The target is a DUF2007 domain-containing protein from Cyanobacteriota.

Target sequence: MKYFVCNDQLPLAVYREVAAHLSQIDGVATDVLPQTSNTFAYTQSQVGGLEIEIADPASEASTQVEKILAYYSDRFGPWERQST

Starting antibody Fv, numbered sequentially along each chain: VH: EVQLQESGPSLVKPSQTLSLTCSVTGDSIDDDFWSWIRKFPGNKLEYMGYIIDKDYTSYHPSLKSRISITRDTSKNQYYLQLNSVTTEDTATYYCASFTIDVWGAGTTVTVSS VL: DIVLTQSPATLSVTPGDSVSLSCRASQSISSLLHWYQQKSHESPRLLIKYASQSFSGIPSRFSGSGSGTDFTLSINSVETEDFGMYFCQQSFNYPYTFGGGTKLEIK

Backbone model:
Amino acid sequence: MKYFVCNDQLPLAVYREVAAHLSQIDGVATDVLPQTSNTFAYTQSQVGGLEIEIADPASEASTQVEKILAYYSDRFGPWERQST
Amino acid sequence: EVQLQESGPSLVKPSQTLSLTCSVTGDSIDDDFWSWIRKFPGNKLEYMGYIIDKDYTSYHPSLKSRISITRDTSKNQYYLQLNSVTTEDTATYYCASFTIDVWGAGTTVTVSS
Amino acid sequence: DIVLTQSPATLSVTPGDSVSLSCRASQSISSLLHWYQQKSHESPRLLIKYASQSFSGIPSRFSGSGSGTDFTLSINSVETEDFGMYFCQQSFNYPYTFGGGTKLEIK
Repeated sequence: MKYFVCNDQLPLAVYREVAAHLSQIDGVATDVLPQTSNTFAYTQSQVGGLEIEIADPASEASTQVEKILAYYSDRFGPWERQST
Repeated sequence: EVQLQESGPSLVKPSQTLSLTCSVTGDSIDDDFWSWIRKFPGNKLEYMGYIIDKDYTSYHPSLKSRISITRDTSKNQYYLQLNSVTTEDTATYYCASFTIDVWGAGTTVTVSS
Repeated sequence: DIVLTQSPATLSVTPGDSVSLSCRASQSISSLLHWYQQKSHESPRLLIKYASQSFSGIPSRFSGSGSGTDFTLSINSVETEDFGMYFCQQSFNYPYTFGGGTKLEIK
């Protein structure tokens, strides 16, 4: 399973910290992606978010990923999500 | 206000298992993730690992074969177990929050015959 | 593992002096460097997160700067309560690592 999260209030450095935590979970891979969106009237180039890949989405890895994401959303504001 | 307090033996013999308890107050142990850190003589700090829930832990690679971190939500405690200790495991042991912004008071453990 | 090298190992200063403590990383760690203070017989205390962000309740005389590999903790007008050990810590990659520390002592 592969999906994408972003948080407008999260600095690039904190995205890398989140990625480091998530990558410690067996079966989880992450990548910090640049922004490539066509955003309305004020498009600009910056970090687009964090891509998360979970090898077995029925495993405990999915629950553990969500707990780490919740830890950071409680402190930095909500994640926006896009699944495939 | 979250407070963390370590407890356990101050002296452990080589080859034995070191067992420490962290008591958490001011927060439920379910509301955060928890870590263990140790400070060796000479001021070297080592991040030993953390626990997310009863089924998931992450450990420092050098400790992976002999460390266990567990928790008991009914007691609001989490635990460190370090097997087969040597004198090189002599250190002050700290419990801490996941991102290390809250620390316990620390407990000094000497491994000696 | 990412090695953090702190220098100098010891700083002896008079209260009122301004000082800088260095932390160097063995590779770029972006801004994922944090500073802790540990006084004798106390637990460490977080001073600065993400290289330059003061933690809640920390006196304004403490400030951090740097990114990449070179980081500095600055103490403007050292007070007698400031002496102790100072550690840097990186959260860029696991295992998380600490520097060897700088001892700030009052002359």

Every structure and binding outcome here is a computed prediction, not a measurement.

Problem: How does a mutant with light S31L, Y50W and Y94Q compare with the starting design?

Solution: It ranks worse. In the starting design, light Tyr50 hydrogen-bonds to target Glu17 and lies against Val14 and Phe76, light Tyr94 meets target Gln24, and light Ser31 grazes target Ala13. Tryptophan lacks the hydroxyl that may anchor light position 50, but the mutant has no reliable pose to confirm this.

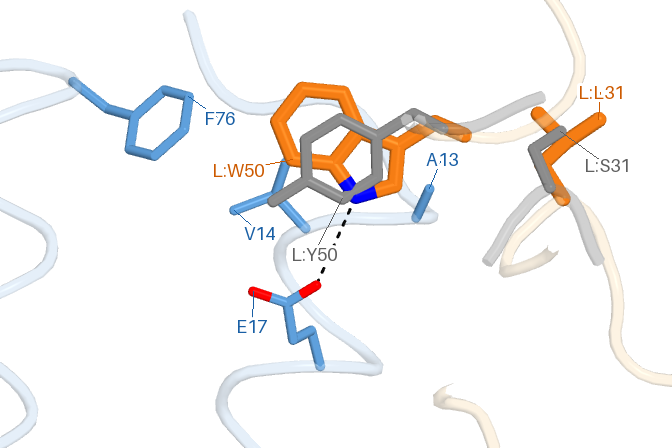
Light Y50W and S31L near target Ala13, Val14, Glu17 and Phe76, with old side chains gray, new ones orange and target residues blue. These views use one predicted model apiece and draw its polar contacts as dashes; the text counts only contacts that most of the models share.

Problem: What happens with heavy D53E and light Y94F?

Solution: Predicted binding is weaker. Heavy Asp53 forms a salt bridge with target Lys67. Glutamate keeps that charge on a longer arm, while phenylalanine removes the light Tyr94 hydroxyl near target Gln24. With the mutant's placement uncertain, neither modest change can be singled out.

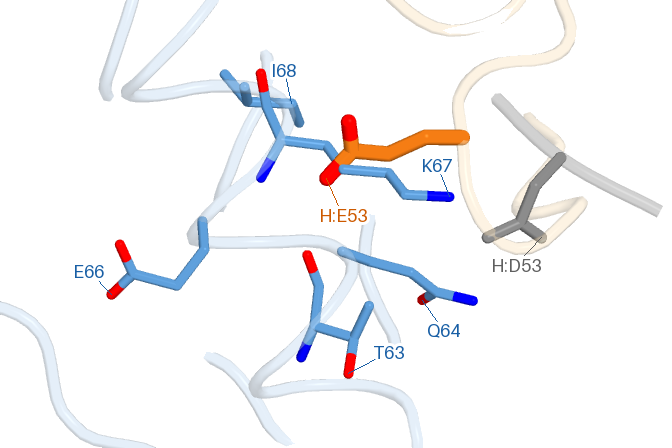
Heavy D53E overlaid on the earlier pose, near target Gln64, Lys67 and Ile68.

Problem: How does heavy Y56Q fare together with light L32E?

Solution: The pair is a predicted loss. Heavy Tyr56 rests on target Ile25 and Gln64 and hydrogen-bonds to the backbone of Gln24 and Ile25. Light Leu32 covers target Ala13, Arg16 and Glu17, so a glutamate there might repel Glu17, though no dependable pose emerges.

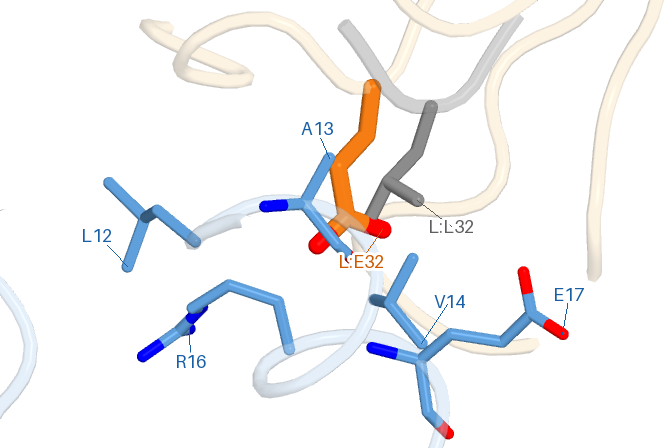
Light L32E beside target Ala13, Arg16 and Glu17.

Problem: What follows from heavy F98Y and light F92L?

Solution: The mutant is predicted to bind more weakly. Heavy Phe98, in CDR-H3, sits against target His21 and Tyr71, where an added hydroxyl may be hard to accommodate. Leucine also removes the light Phe92 ring from target Arg16. The new contacts are unresolved.

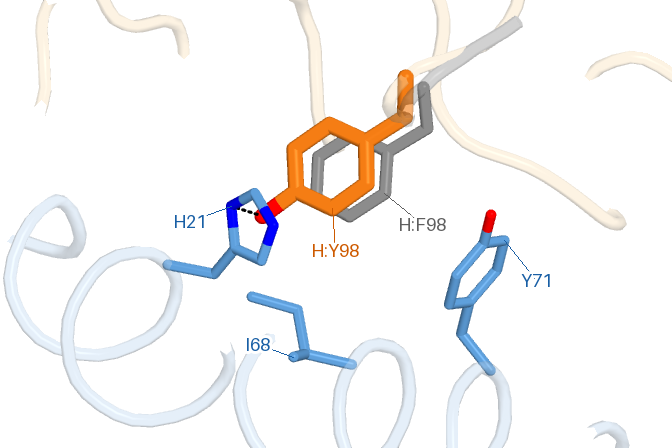
Heavy F98Y near target His21, Ile68 and Tyr71.

Problem: Suppose the heavy chain takes D32N, D53N and T99K. What then?

Solution: These mutations are expected to reduce affinity. Heavy Asp32 and Asp53 pair with target Arg75 and Lys67, and heavy Thr99 hydrogen-bonds to target Tyr71. Removing both acids and adding a lysine plausibly clashes with this basic patch, although the mutant cannot be placed with confidence.

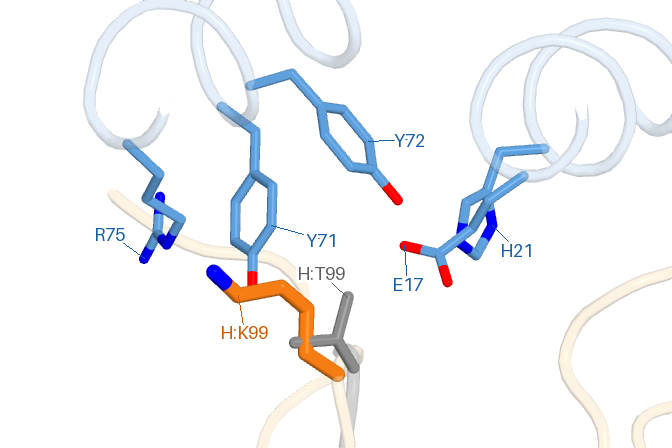
Heavy T99K overlaid on the earlier pose, near target His21, Tyr71 and Arg75.

Problem: Where does a mutant with heavy F33R, heavy F98Q and light Y96L rank?

Solution: It ranks worse. Heavy Phe33 lies on target Lys67 and Ile68, while heavy Phe98 and light Tyr96 both meet target His21. All these rings go at once, and arginine may repel target Lys67. Without a trustworthy pose, the blame cannot be divided.

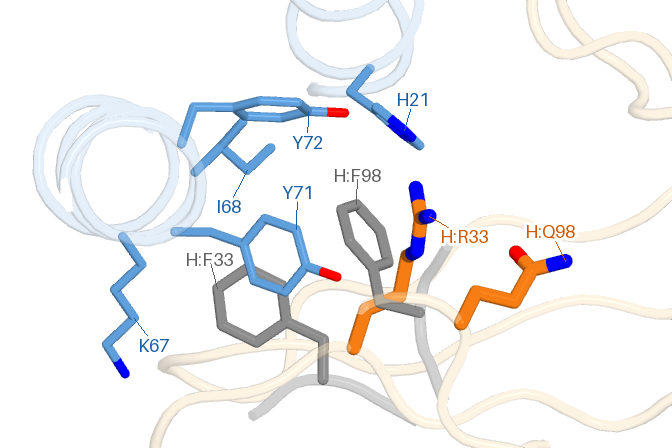
Heavy F33R and F98Q overlaid on the earlier pose, near target His21, Lys67, Ile68 and Tyr71.

Problem: What is the effect of heavy F98H with light Y94W?

Solution: The result is a predicted loss. Histidine is smaller and more polar than the heavy Phe98 that contacts target His21 and Tyr71, and tryptophan adds bulk near target Gln24. Either could spoil the fit, which remains undetermined.

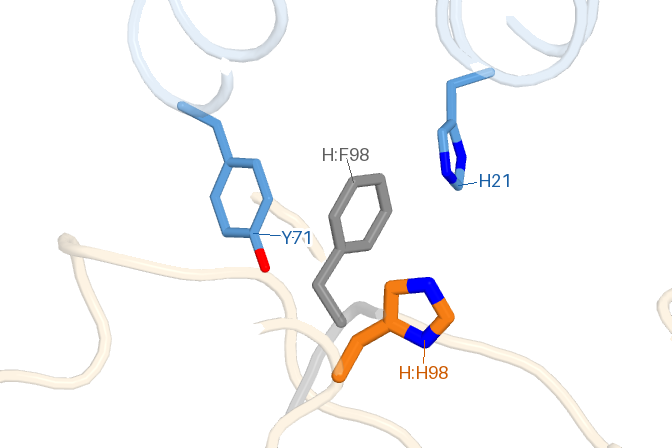
Heavy F98H beside target His21 and Tyr71.

Problem: How do heavy D53W and light Y50N perform?

Solution: Predicted binding is weaker. Tryptophan cannot reproduce the salt bridge to target Lys67, and asparagine probably falls short of target Val14, Glu17 and Phe76, which light Tyr50 spans. This is inferred from the old contacts, as no convincing new pose appears.

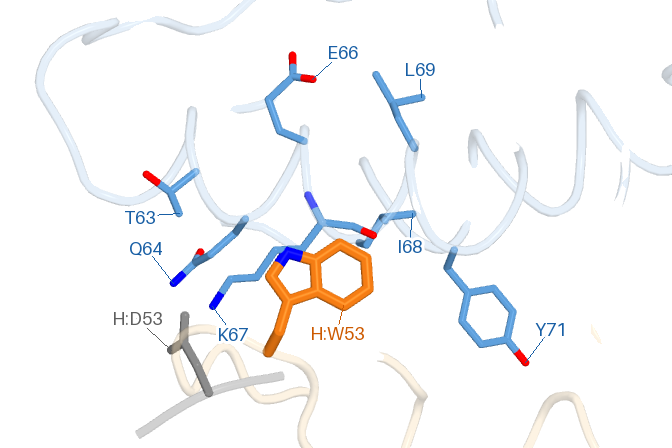
Heavy D53W overlaid on the earlier pose, near target Gln64, Lys67 and Ile68.

Problem: What comes of heavy Y56F and light F92Y?

Solution: This is a large predicted gain, and the mutant becomes the incumbent. In CDR-H2, heavy Phe56 gives up the backbone hydrogen bonds but keeps target Ile25 and Gln64 and reaches Ile68, which heavy Phe33 releases. Light Tyr92 stays on target Arg16. A nonpolar ring may suit the isoleucines, but these small shifts do not fully explain the gain or say which mutation supplies it.

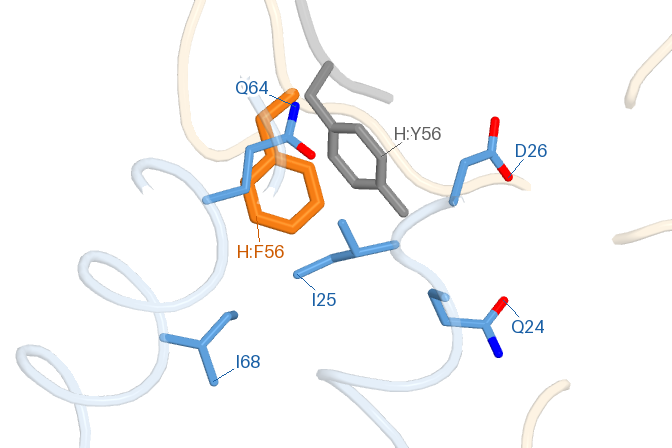
Heavy Y56F near target Gln24, Ile25, Gln64 and Ile68.

Problem: What happens when the incumbent takes heavy D32E, light N93D and light Y94L?

Solution: The mutant is predicted to bind more tightly and takes over as incumbent. Heavy Glu32 preserves the salt bridge to target Arg75, and light Asp93, like the asparagine, only brushes target Ala20. Light Leu94 keeps target Gln24 and adds His21, while heavy Tyr50 gains packing and a hydrogen bond with that histidine. The smaller leucine may let this region settle closer, though its share is not isolated.

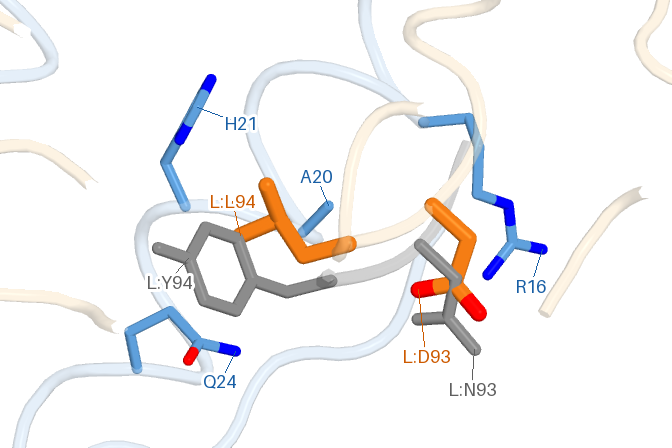
Light Y94L and N93D near target Arg16, Ala20, His21 and Gln24.

Problem: How does the incumbent respond to heavy F33Y, heavy I52L and light S31D?

Solution: Predicted binding is far weaker. Heavy Tyr33 retains target Lys67 and Tyr71 and even adds a hydrogen bond to the Lys67 backbone. Heavy Leu52 keeps target Ile68 but loses Lys67, and light Asp31, like the serine, hardly meets target Ala13. Altered branching at heavy position 52 may loosen the packing, but the contacts scarcely account for so large a loss.

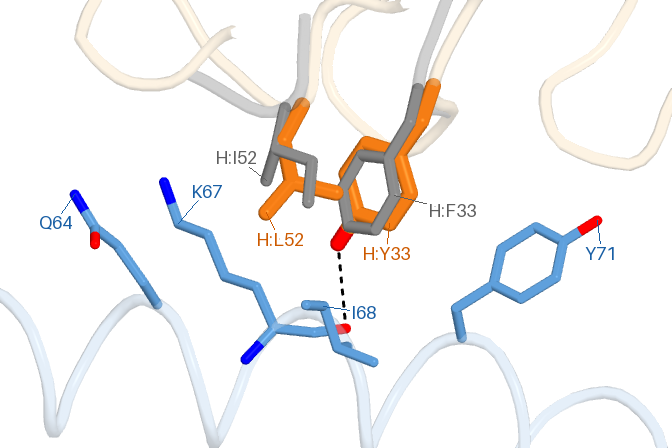
Heavy F33Y and I52L near target Lys67, Ile68 and Tyr71.

Problem: What if heavy E32N, heavy T99N and light L32N arrive together?

Solution: The ranking is essentially unchanged, and the incumbent stays. The heavy chain loses its salt bridge to target Arg75 and its hydrogen bond to Tyr71. Light Asn32 leaves target Arg16 and Glu17 but hydrogen-bonds to the Ala13 backbone, and light Tyr50 trades target Phe76 for Ala13. Either the new contacts compensate or the lost ones contribute little.

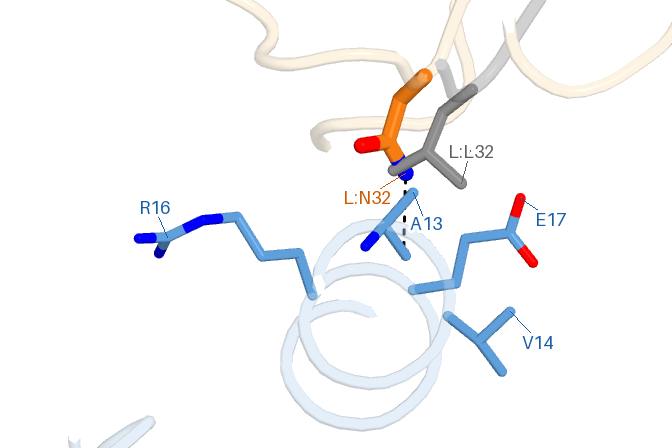
Light L32N near target Ala13, Arg16 and Glu17.

Problem: How does a mutant with light L32I and S91K rank?

Solution: It ranks far worse. Light Ser91 hydrogen-bonds to target Glu17, which light Leu32 also touches. Lysine offers a complementary charge but may be too long for the space, and isoleucine moves a branch toward the backbone. No reliable pose settles the matter.

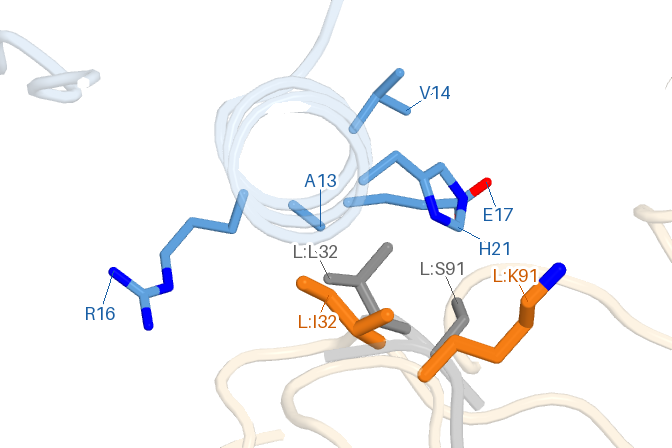
Light L32I and S91K near target Ala13, Arg16, Glu17 and His21.

Problem: What is the outcome of heavy T57S, heavy S58V and light Y96L?

Solution: They are expected to enhance affinity, and all carry forward into a new incumbent. Heavy Val58 packs against target Gln24 without serine's hydrogen bond, and heavy position 57 has no lasting contact either way. Light Leu96 lets go of target His21, light Leu94 shifts from that histidine to Ala20, and heavy Phe56 leaves target Ile68. The contacts offer no clear reason for the gain, but they show that light Tyr96 is dispensable here.

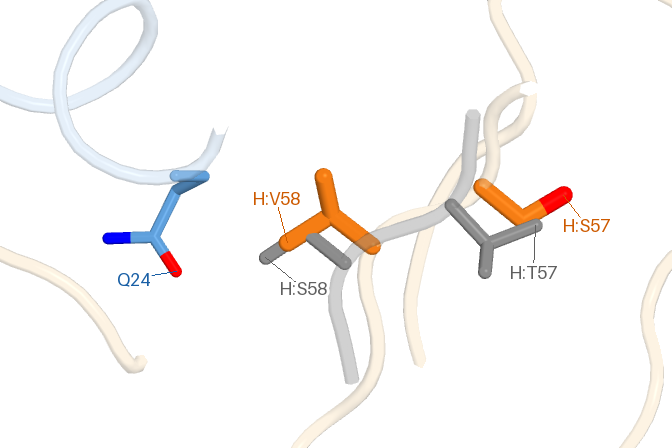
Heavy S58V and T57S near target Gln24.

Problem: What does heavy F98Y do in combination with light L32F?

Solution: The mutant is predicted to bind much more weakly. Both mutations add bulk, one against target His21 and Tyr71, the other against target Ala13, Arg16 and Glu17. Crowding is plausible, but the pose is too uncertain to show it.

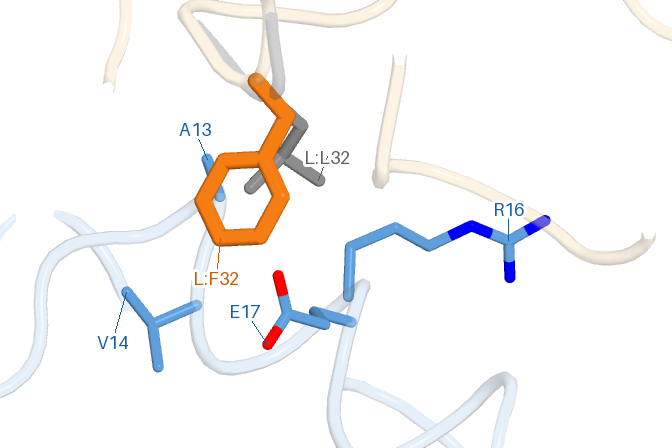
Light L32F beside target Ala13, Arg16 and Glu17.

Problem: How do heavy Y50L and light Y92E affect the incumbent?

Solution: They bring a large predicted loss. Heavy Leu50 cannot hydrogen-bond to target His21 and barely reaches it. Light Glu92 still lies against target Arg16, but it forms no salt bridge and lacks the backbone hydrogen bond seen with tyrosine. Heavy Phe56 also slips off target Gln24. The rings may provide a fit that neither leucine nor an opposite charge replaces.

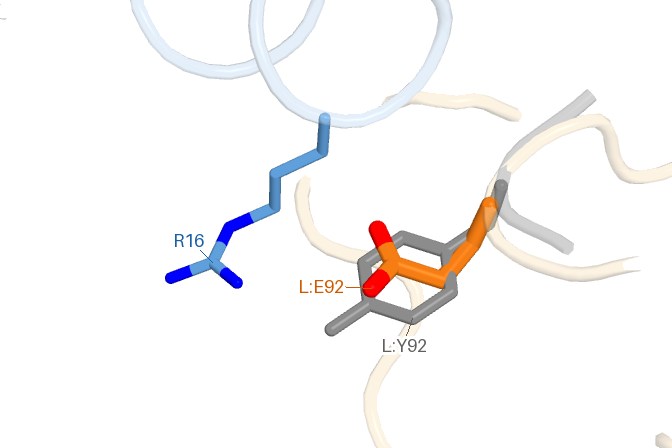
Light Y92E beside target Arg16.

Problem: Where does a mutant with light L32F, Y50D and L94Y stand?

Solution: It ranks much worse and has no dependable pose. Aspartate puts a negative charge where light Tyr50 hydrogen-bonds to target Glu17, which suggests repulsion. Larger rings also replace light Leu32, on target Ala13, Arg16 and Glu17, and light Leu94, on target Ala20 and Gln24.

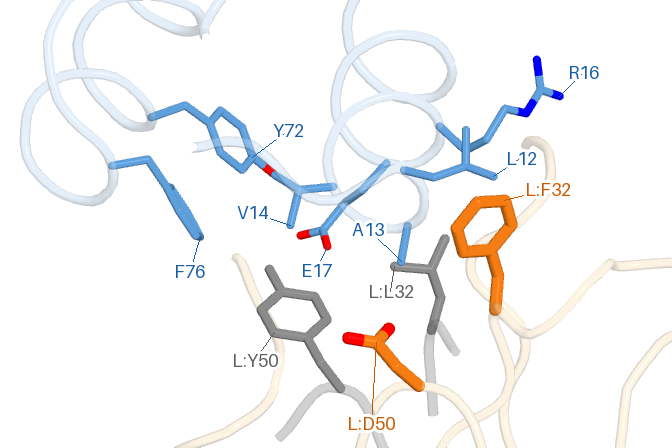
Light L32F and Y50D near target Ala13, Val14, Glu17 and Phe76.

Problem: What results from heavy E32D and F56Q?

Solution: Predicted binding is about the same, so the incumbent is kept. Heavy Asp32 holds the salt bridge to target Arg75 and adds Tyr71, while heavy Gln56 retains only target Gln64. Heavy Asp53 swaps its salt bridge with target Lys67 for a hydrogen bond to Gln64, and heavy Ile52 leaves target Ile68 but gains a backbone hydrogen bond with Lys67. CDR-H2 appears able to offset lost packing with polar contacts.

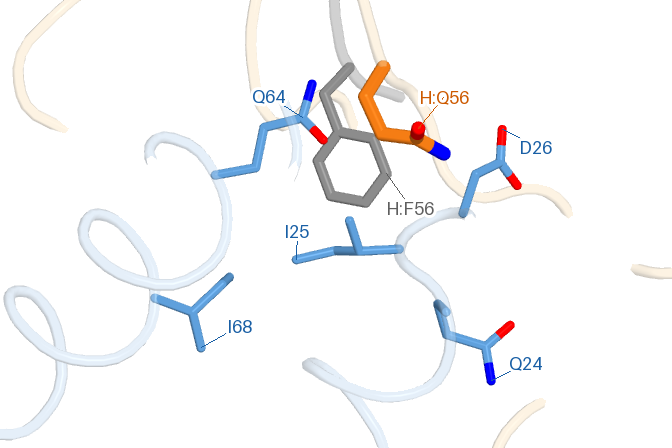
Heavy F56Q near target Gln24, Ile25, Gln64 and Ile68.

The best design carries heavy D32E, Y56F, T57S and S58V with light F92Y, N93D, Y94L and Y96L. It ranks far better than the start, and its interface is modelled with confidence.

Final sequence: VH: EVQLQESGPSLVKPSQTLSLTCSVTGDSIDDEFWSWIRKFPGNKLEYMGYIIDKDFSVYHPSLKSRISITRDTSKNQYYLQLNSVTTEDTATYYCASFTIDVWGAGTTVTVSS VL: DIVLTQSPATLSVTPGDSVSLSCRASQSISSLLHWYQQKSHESPRLLIKYASQSFSGIPSRFSGSGSGTDFTLSINSVETEDFGMYFCQQSYDLPLTFGGGTKLEIK

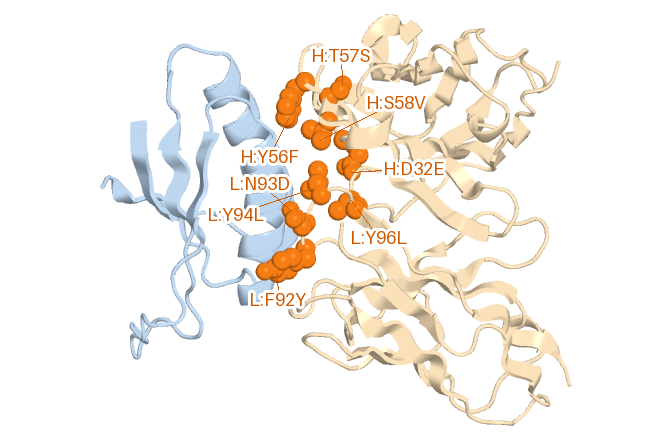
The final complex, with the target pale blue, the binder pale orange and the side chains that differ from the start as orange spheres.

The predictions favor a binder that covers this mostly helical site with aromatic and medium-sized nonpolar side chains, although every mutant combines mutations, so each preference is an inference. Target His21 and Tyr71 are met by heavy Phe98, with heavy Tyr50 hydrogen-bonding to the histidine and heavy Phe33 and Ile52 covering target Lys67 and Ile68. Target Glu17 takes hydroxyls from light Tyr50 and Ser91, and target Arg16 takes the ring of light Tyr92. Around target Gln24, the favored set is heavy Phe56, heavy Val58 and light Leu94, though glutamine can serve at heavy position 56.

Acids at heavy positions 32 and 53 and light position 93 pair with target Arg75, Lys67 and Arg16, respectively, in the final model. Yet the bridges to Arg75 and Lys67 can each be traded away with little predicted cost.

The predictions argue against replacing heavy Phe98 or either chain's Tyr50, enlarging light Leu32 or Ser91, and placing acids next to target Glu17. A new hydrogen bond or an opposite charge does not by itself ensure stronger predicted binding.